Fitting a nanobody to a BACON domain-containing protein

The site examined here, on a BACON domain-containing protein from Gordonia malaquae, posed a problem of mixed chemistry. Aromatic rings lay along its strands, among acidic and polar side chains. Covering such rings is generally favorable, but stripping water from the neighboring carboxylates is costly unless they find new partners.

Target sequence: MQAPHATDLEDLGLQVSHDVESPWVTTVTATNYVDESITVTWSTQEDFAWIQFSISETPRVEIYRDQVESLQFSRDPNGSLQIHISTRWPDTSGSTRITLDNRVIIRDSVTQSN

Starting nanobody: DVQLVESGGGLVQPGGSLRLSCAASGDISRFLLNGWYRQAPGKQRELVATITLNGRTNYADSVKGRFTISRDNAKNTVYLQMNSLRPEDTAVYYCNAFVLGRDGRFRFYWGQGTLVTVSS

This is the structural model for those sequences.
Amino acid sequence: MQAPHATDLEDLGLQVSHDVESPWVTTVTATNYVDESITVTWSTQEDFAWIQFSISETPRVEIYRDQVESLQFSRDPNGSLQIHISTRWPDTSGSTRITLDNRVIIRDSVTQSN
Amino acid sequence: DVQLVESGGGLVQPGGSLRLSCAASGDISRFLLNGWYRQAPGKQRELVATITLNGRTNYADSVKGRFTISRDNAKNTVYLQMNSLRPEDTAVYYCNAFVLGRDGRFRFYWGQGTLVTVSS
Repeated sequence: MQAPHATDLEDLGLQVSHDVESPWVTTVTATNYVDESITVTWSTQEDFAWIQFSISETPRVEIYRDQVESLQFSRDPNGSLQIHISTRWPDTSGSTRITLDNRVIIRDSVTQSN
Repeated sequence: DVQLVESGGGLVQPGGSLRLSCAASGDISRFLLNGWYRQAPGKQRELVATITLNGRTNYADSVKGRFTISRDNAKNTVYLQMNSLRPEDTAVYYCNAFVLGRDGRFRFYWGQGTLVTVSS
């Protein structure tokens, strides 16, 4: 998969952690001021991503994405965090977009390729 | 806490077969990823095969078509079927599991390894 470098994530103000024995696994956590959190854990070796949305440390949504092509983090000009996860399967593609600012918004779509 | 115990290693002739087992002490249906890795003397540990929660498999190029990873959730066990073994397959084989904890953190758990020796 295509994934960001740690320095790019730190420049976005994100908390980054790695598993010591499995450095191909990375976890990023972002929290807004109302205690809504997004945690993304991915493996560049197995090409998966796990997304967890939490409120006050209580998980509300957990999403597993297989065969991830790319994982991107950015900030809009207004400072909102944008996370885009794209997947590709034979004849199918997927997109998960997460916006974190005042509230967390998760948009997910699956498109059949003809 | 998760514990993994490998078994099934041993001495085998080139062209032979072995099946490795990895017995888990936890509910394997909570494991997002199971894998087999190997480490030969003087080399870095390398990926052999993985299987995801949804059953998708991945293999190192050096073992494709010869090795098969599988899961038996009823037995809480992950297997590696190794066919057409070669001397370069000689290594200590480790299983691992990638498990989501109740604290929302992922952890890798590793077994202690089982030795496979392929020689005439």

All structures and outcomes described here were computed, and none was measured. Residues are numbered sequentially along each chain, without an antibody scheme, and belong to the binder unless marked as the target's. The starting nanobody could not be placed reliably on the target. Each variant was built from the best design so far and compared with it.

1. R56N in CDR2 and F108M in CDR3 left predicted binding essentially unchanged. N56 formed a hydrogen bond to target D66 and M108 rested against target S22, but these contacts brought no clear advantage. Neither edit was kept.

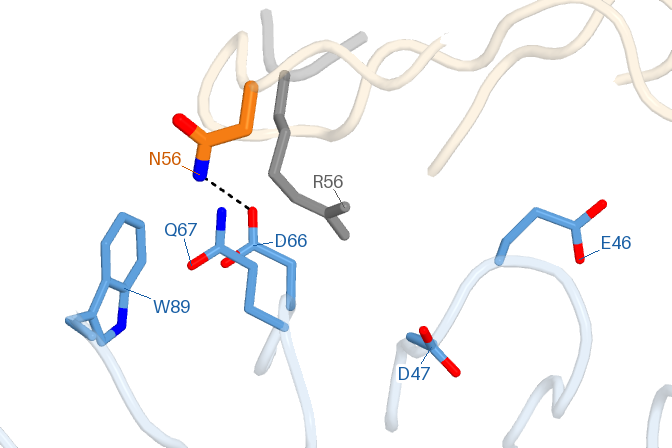
R56N is shown with the old side chain in gray, the new one in orange, and target E46, D47, D66, Q67 and W89 in blue. Only one of the repeated predictions is pictured each time, with dashes for its possible hydrogen bonds; the discussion ignores those that don't recur across predictions.

2. L53D in CDR2 was neither favored nor disfavored by the calculation. The binder's placement was uncertain with either residue, leaving no contacts to interpret. The starting design was retained.

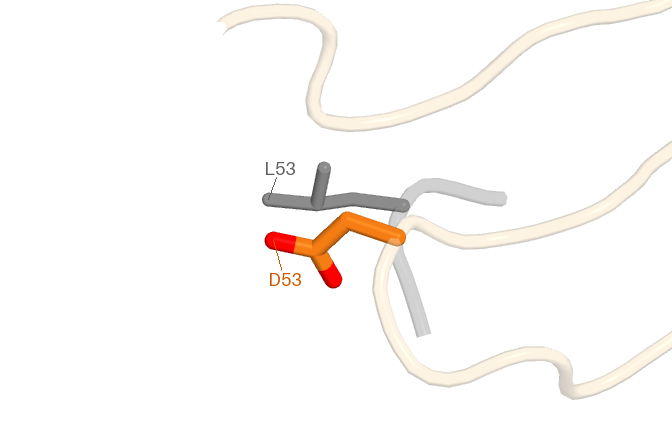
L53D is shown with no target residue near enough to draw.

3. L100D and F106A, both in CDR3, improved predicted binding. The binder now had a defined placement, with A106 against target W50 and D100 near the like charge of target E62. The smaller alanine may have let the loop settle despite that repulsion, although the edits were not tested separately. Both were carried forward.

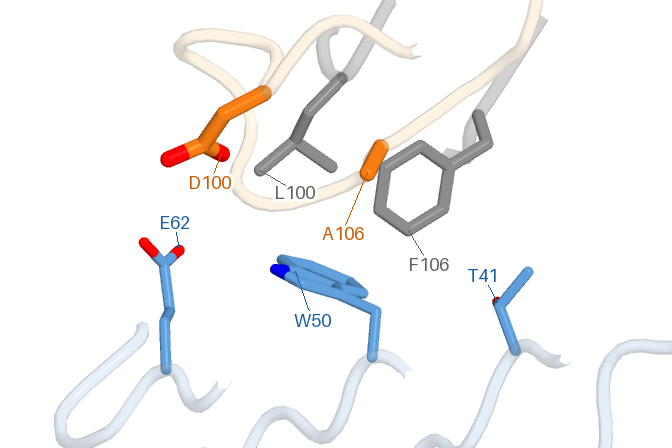
L100D and F106A are shown with target T41, W50 and E62.

4. L33P in CDR1 was disfavored by the calculation and discarded. Leucine had lain against target E46 and F48, whereas the proline variant could not be placed reliably. Proline restricts the backbone and lacks an amide hydrogen, so it may have disturbed the loop as well as the contact.

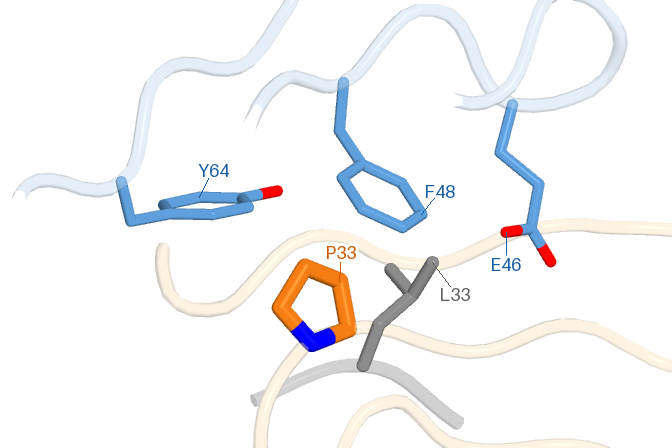
L33P is shown beside target E46, F48 and Y64.

5. With F108M alone, predicted binding was improved, and the edit was kept. Phenylalanine had touched target V25 and F48, while methionine retained only the F48 contact. The contacts did not explain the gain, though a flexible chain may have fitted more easily than a rigid ring.

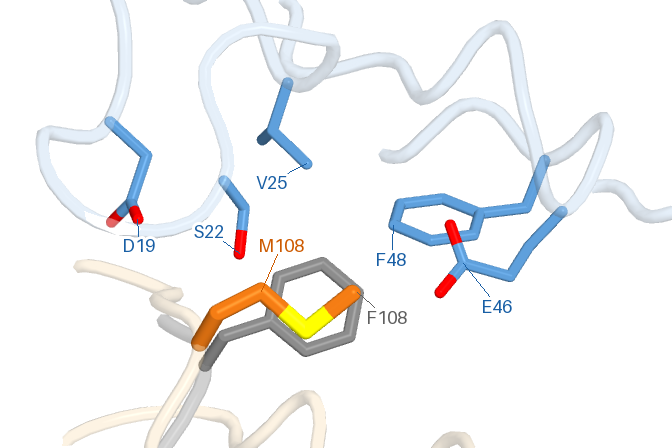
F108M is shown among target D19, S22, V25, E46 and F48.

6. S29K and L33P, both in CDR1, greatly reduced predicted binding. S29 had made no stable contact, and K29 only grazed target E62. P33 met target F48 and Y64 in place of E46 and F48, and R56 lost its salt bridge to target D66. New contacts from Y37, T52 and L53 did not compensate. Variant 4 cast suspicion on the proline, but lysine's share was unknown. Both edits were dropped.

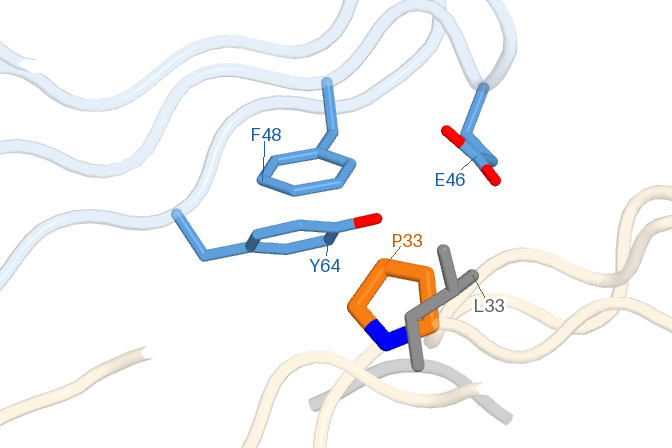
L33P, one edit of the pair, is shown with target E46, F48 and Y64.

7. The calculation favored F98L in CDR3. Phenylalanine had contacted target T41, F48 and W50, while leucine lay against target V25 and F48 in a repositioned complex. The L32 backbone gained a hydrogen bond to target Y64, and framework Y37 switched its hydrogen bond from target E46 to Q45. The smaller side chain probably allowed better overall seating, even though A106 left target W50 and M108 left target F48. This became the best design so far.

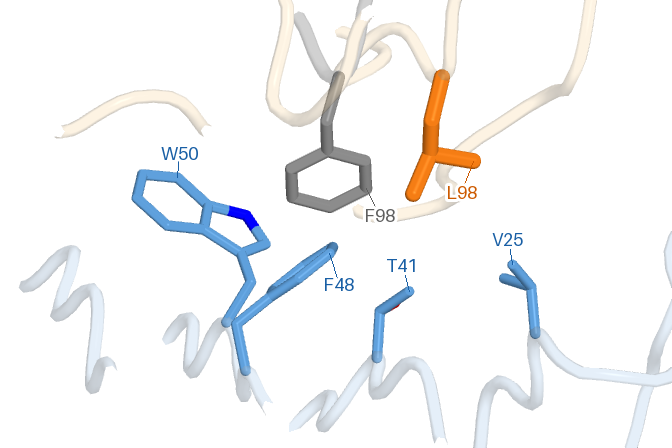
F98L is shown with target V25, T41, F48 and W50.

8. L53Y was strongly disfavored by the calculation. Leucine had both leaned on target Y64 and hydrogen-bonded to it through the backbone. Tyrosine kept the contact without the bond, and the binder moved, breaking the hydrogen bonds from L32 to target Y64 and from Y37 to target Q45. The ring was probably too bulky for the earlier arrangement, and L53 stayed.

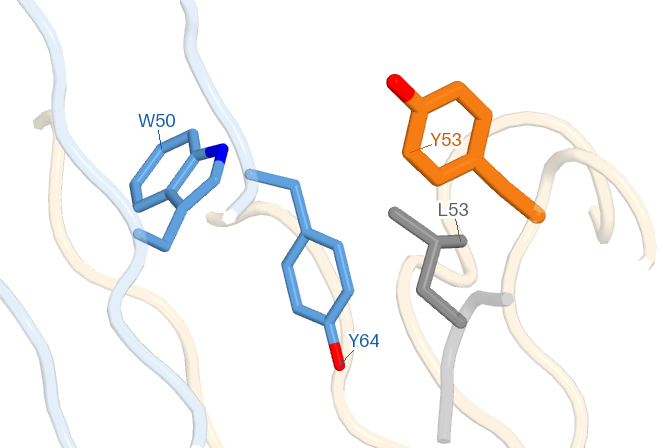
L53Y is shown beside target W50 and Y64.

9. When L33P was combined with R56N, predicted binding was sharply reduced. L33 had covered target E46 and F48, while R56 had hydrogen-bonded to the backbone of target E46 and paired with target D66. Afterward, no dependable placement remained. Proline alone had unsettled an earlier design, so the effect of asparagine could not be judged. Neither edit was kept.

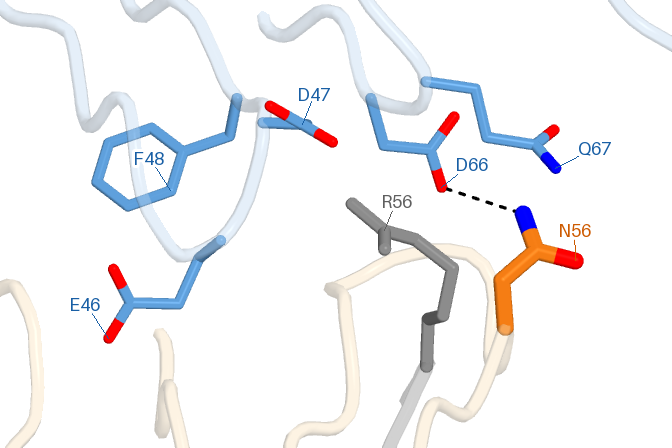
R56N is shown with target E46, D47, F48, D66 and Q67.

10. L53D, tried on this later background, greatly reduced predicted binding and was rejected. Aspartate made no lasting contact, the binder moved, and both positions 53 and 32 lost their hold on target Y64. A carboxylate was presumably a poor replacement for leucine beside an aromatic ring on an acidic surface. In variant 2, there may have been no settled interface for the same edit to damage.

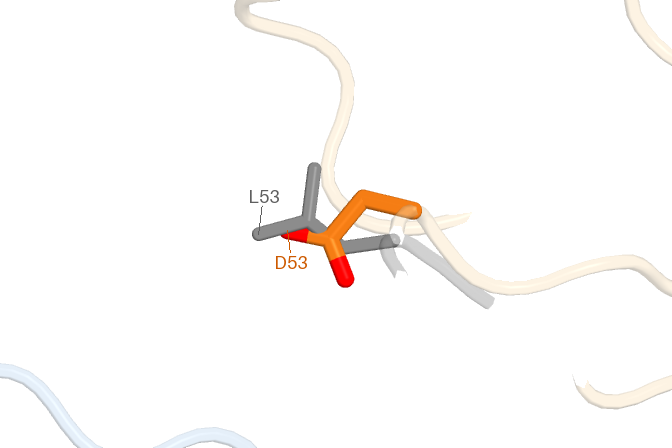
L53D is shown with the old binder superimposed on the new pose and no target residue close enough to draw.

11. M108N reduced predicted binding. Methionine had rested on target S22, whereas asparagine hydrogen-bonded to target D19 and S22, and D100 gained bonds to target W50 and Q52. Such bonds replace ones made with water, so they may not have repaid the loss of a nonpolar contact. M108 was retained.

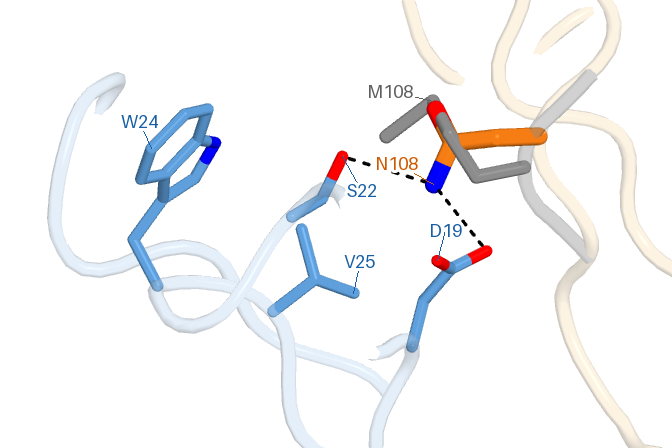
M108N is shown among target D19, S22, W24 and V25.

12. R56M, together with R102Y in CDR3, made little difference to predicted binding. Methionine stayed against target D66 and Q67 without arginine's salt bridge or hydrogen bond, while N54 gained a hydrogen bond to target D66. Position 102 remained peripheral, brushing target P59 before and target E57 and P59 after. The salt bridge therefore seemed replaceable in this combination. Neither edit was adopted.

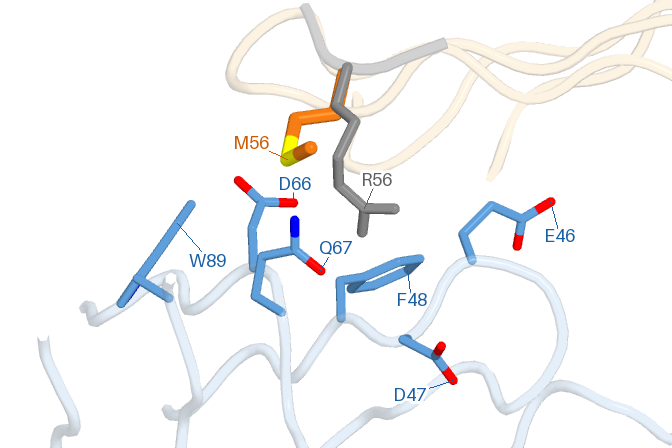
R56M is shown with target E46, D47, F48, D66, Q67 and W89.

13. D100V was favored by the calculation and kept. Both side chains contacted target W50, but valine removed the negative charge near target E62. Relief of that repulsion, with a nonpolar surface against the indole ring, was the likely reason. In hindsight, variant 3 may have gained in spite of its aspartate.

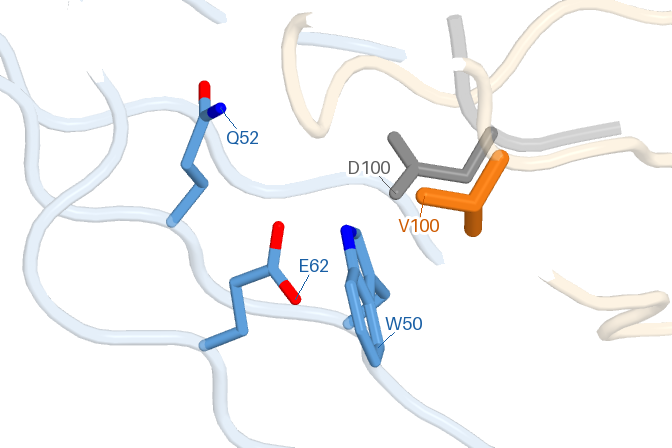
D100V is shown with target W50, Q52 and E62.

14. After G104Y in CDR3, predicted binding was about the same. The residue's backbone hydrogen bond moved from target W50 to Q52, and tyrosine reached target P59, while L32 lost contact with target F48. Gains and losses apparently balanced, and glycine stayed.

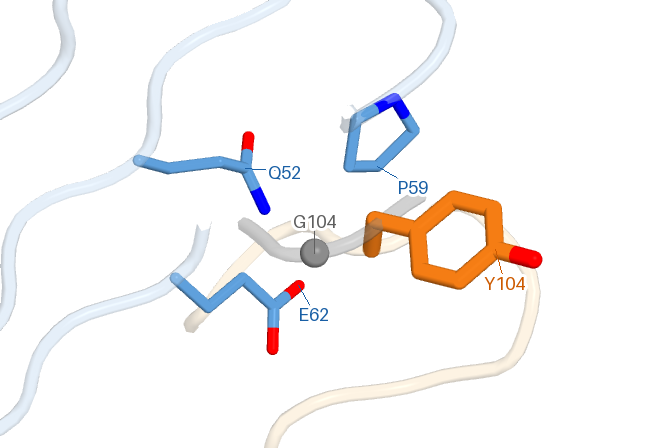
G104Y is shown beside target Q52, P59 and E62.

15. The calculation strongly disfavored L32R in CDR1. Leucine had covered target F48 and W50, but arginine found no consistent partner, despite the acidic groups on this surface. F31 took up contact with those rings, and L98 lost target F48. A charged side chain probably suited this aromatic patch poorly, and the edit was discarded.

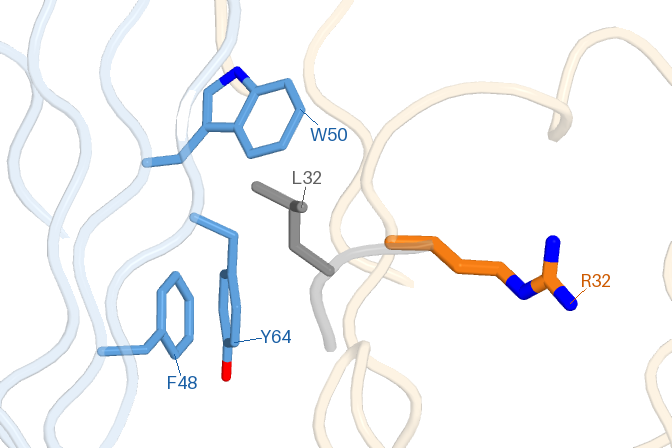
L32R is shown with target F48, W50 and Y64.

16. L33H reduced predicted binding and was not kept. Histidine touched target E46 and F48 just as leucine had, so the contacts offered no clear explanation. Its flat, more polar ring may have matched the surface less well.

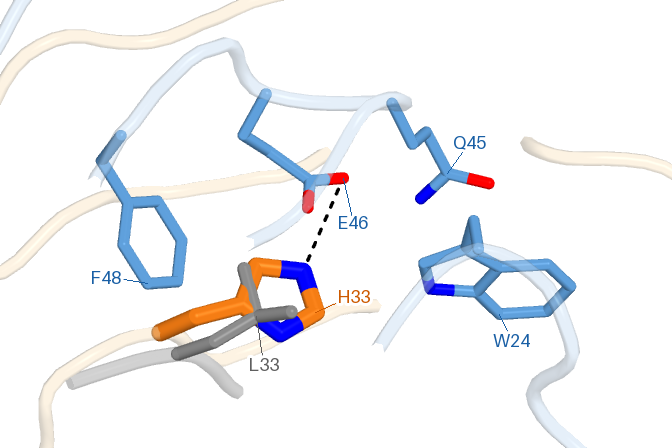
L33H is shown with target W24, Q45, E46 and F48.

The best design overall was variant 13, which differed from the start by F98L, L100V, F106A and F108M, all in CDR3. Its predicted binding was greatly improved over the start, and its interface was modelled with confidence.

Final sequence: DVQLVESGGGLVQPGGSLRLSCAASGDISRFLLNGWYRQAPGKQRELVATITLNGRTNYADSVKGRFTISRDNAKNTVYLQMNSLRPEDTAVYYCNALVVGRDGRARMYWGQGTLVTVSS

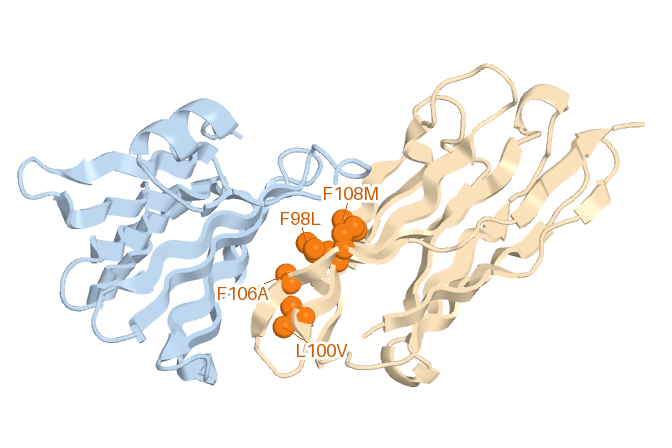
The final complex is shown with the target in pale blue, the binder in pale orange, and the side chains that differ from the start as orange spheres.

The predictions favored a binder that covered the target's aromatic residues with aliphatic side chains. L32, L33 and L98 gathered around target F48, L32 and V100 met target W50, and L53 lay on target Y64. Nearby, the small A106 sat against target T41, and methionine at 108, preferred to phenylalanine or asparagine, reached target S22 and V25.

Polar partners surrounded this center. R30, R45 and R56 formed salt bridges with target E62, E21 and D66, respectively. Hydrogen bonds joined Y37 to target Q45, T50 to target E46, R105 to target Q52, and W110 to target D19 and S22. Of these binder positions only 56 was varied, so the need for the others remained untested.

The predictions argued against proline or histidine at 33, arginine at 32, aspartate at 53 or 100, and aromatic rings at 53, 98 or 108. They favored modestly sized nonpolar side chains over the target's rings, with positive charge at the acidic rim.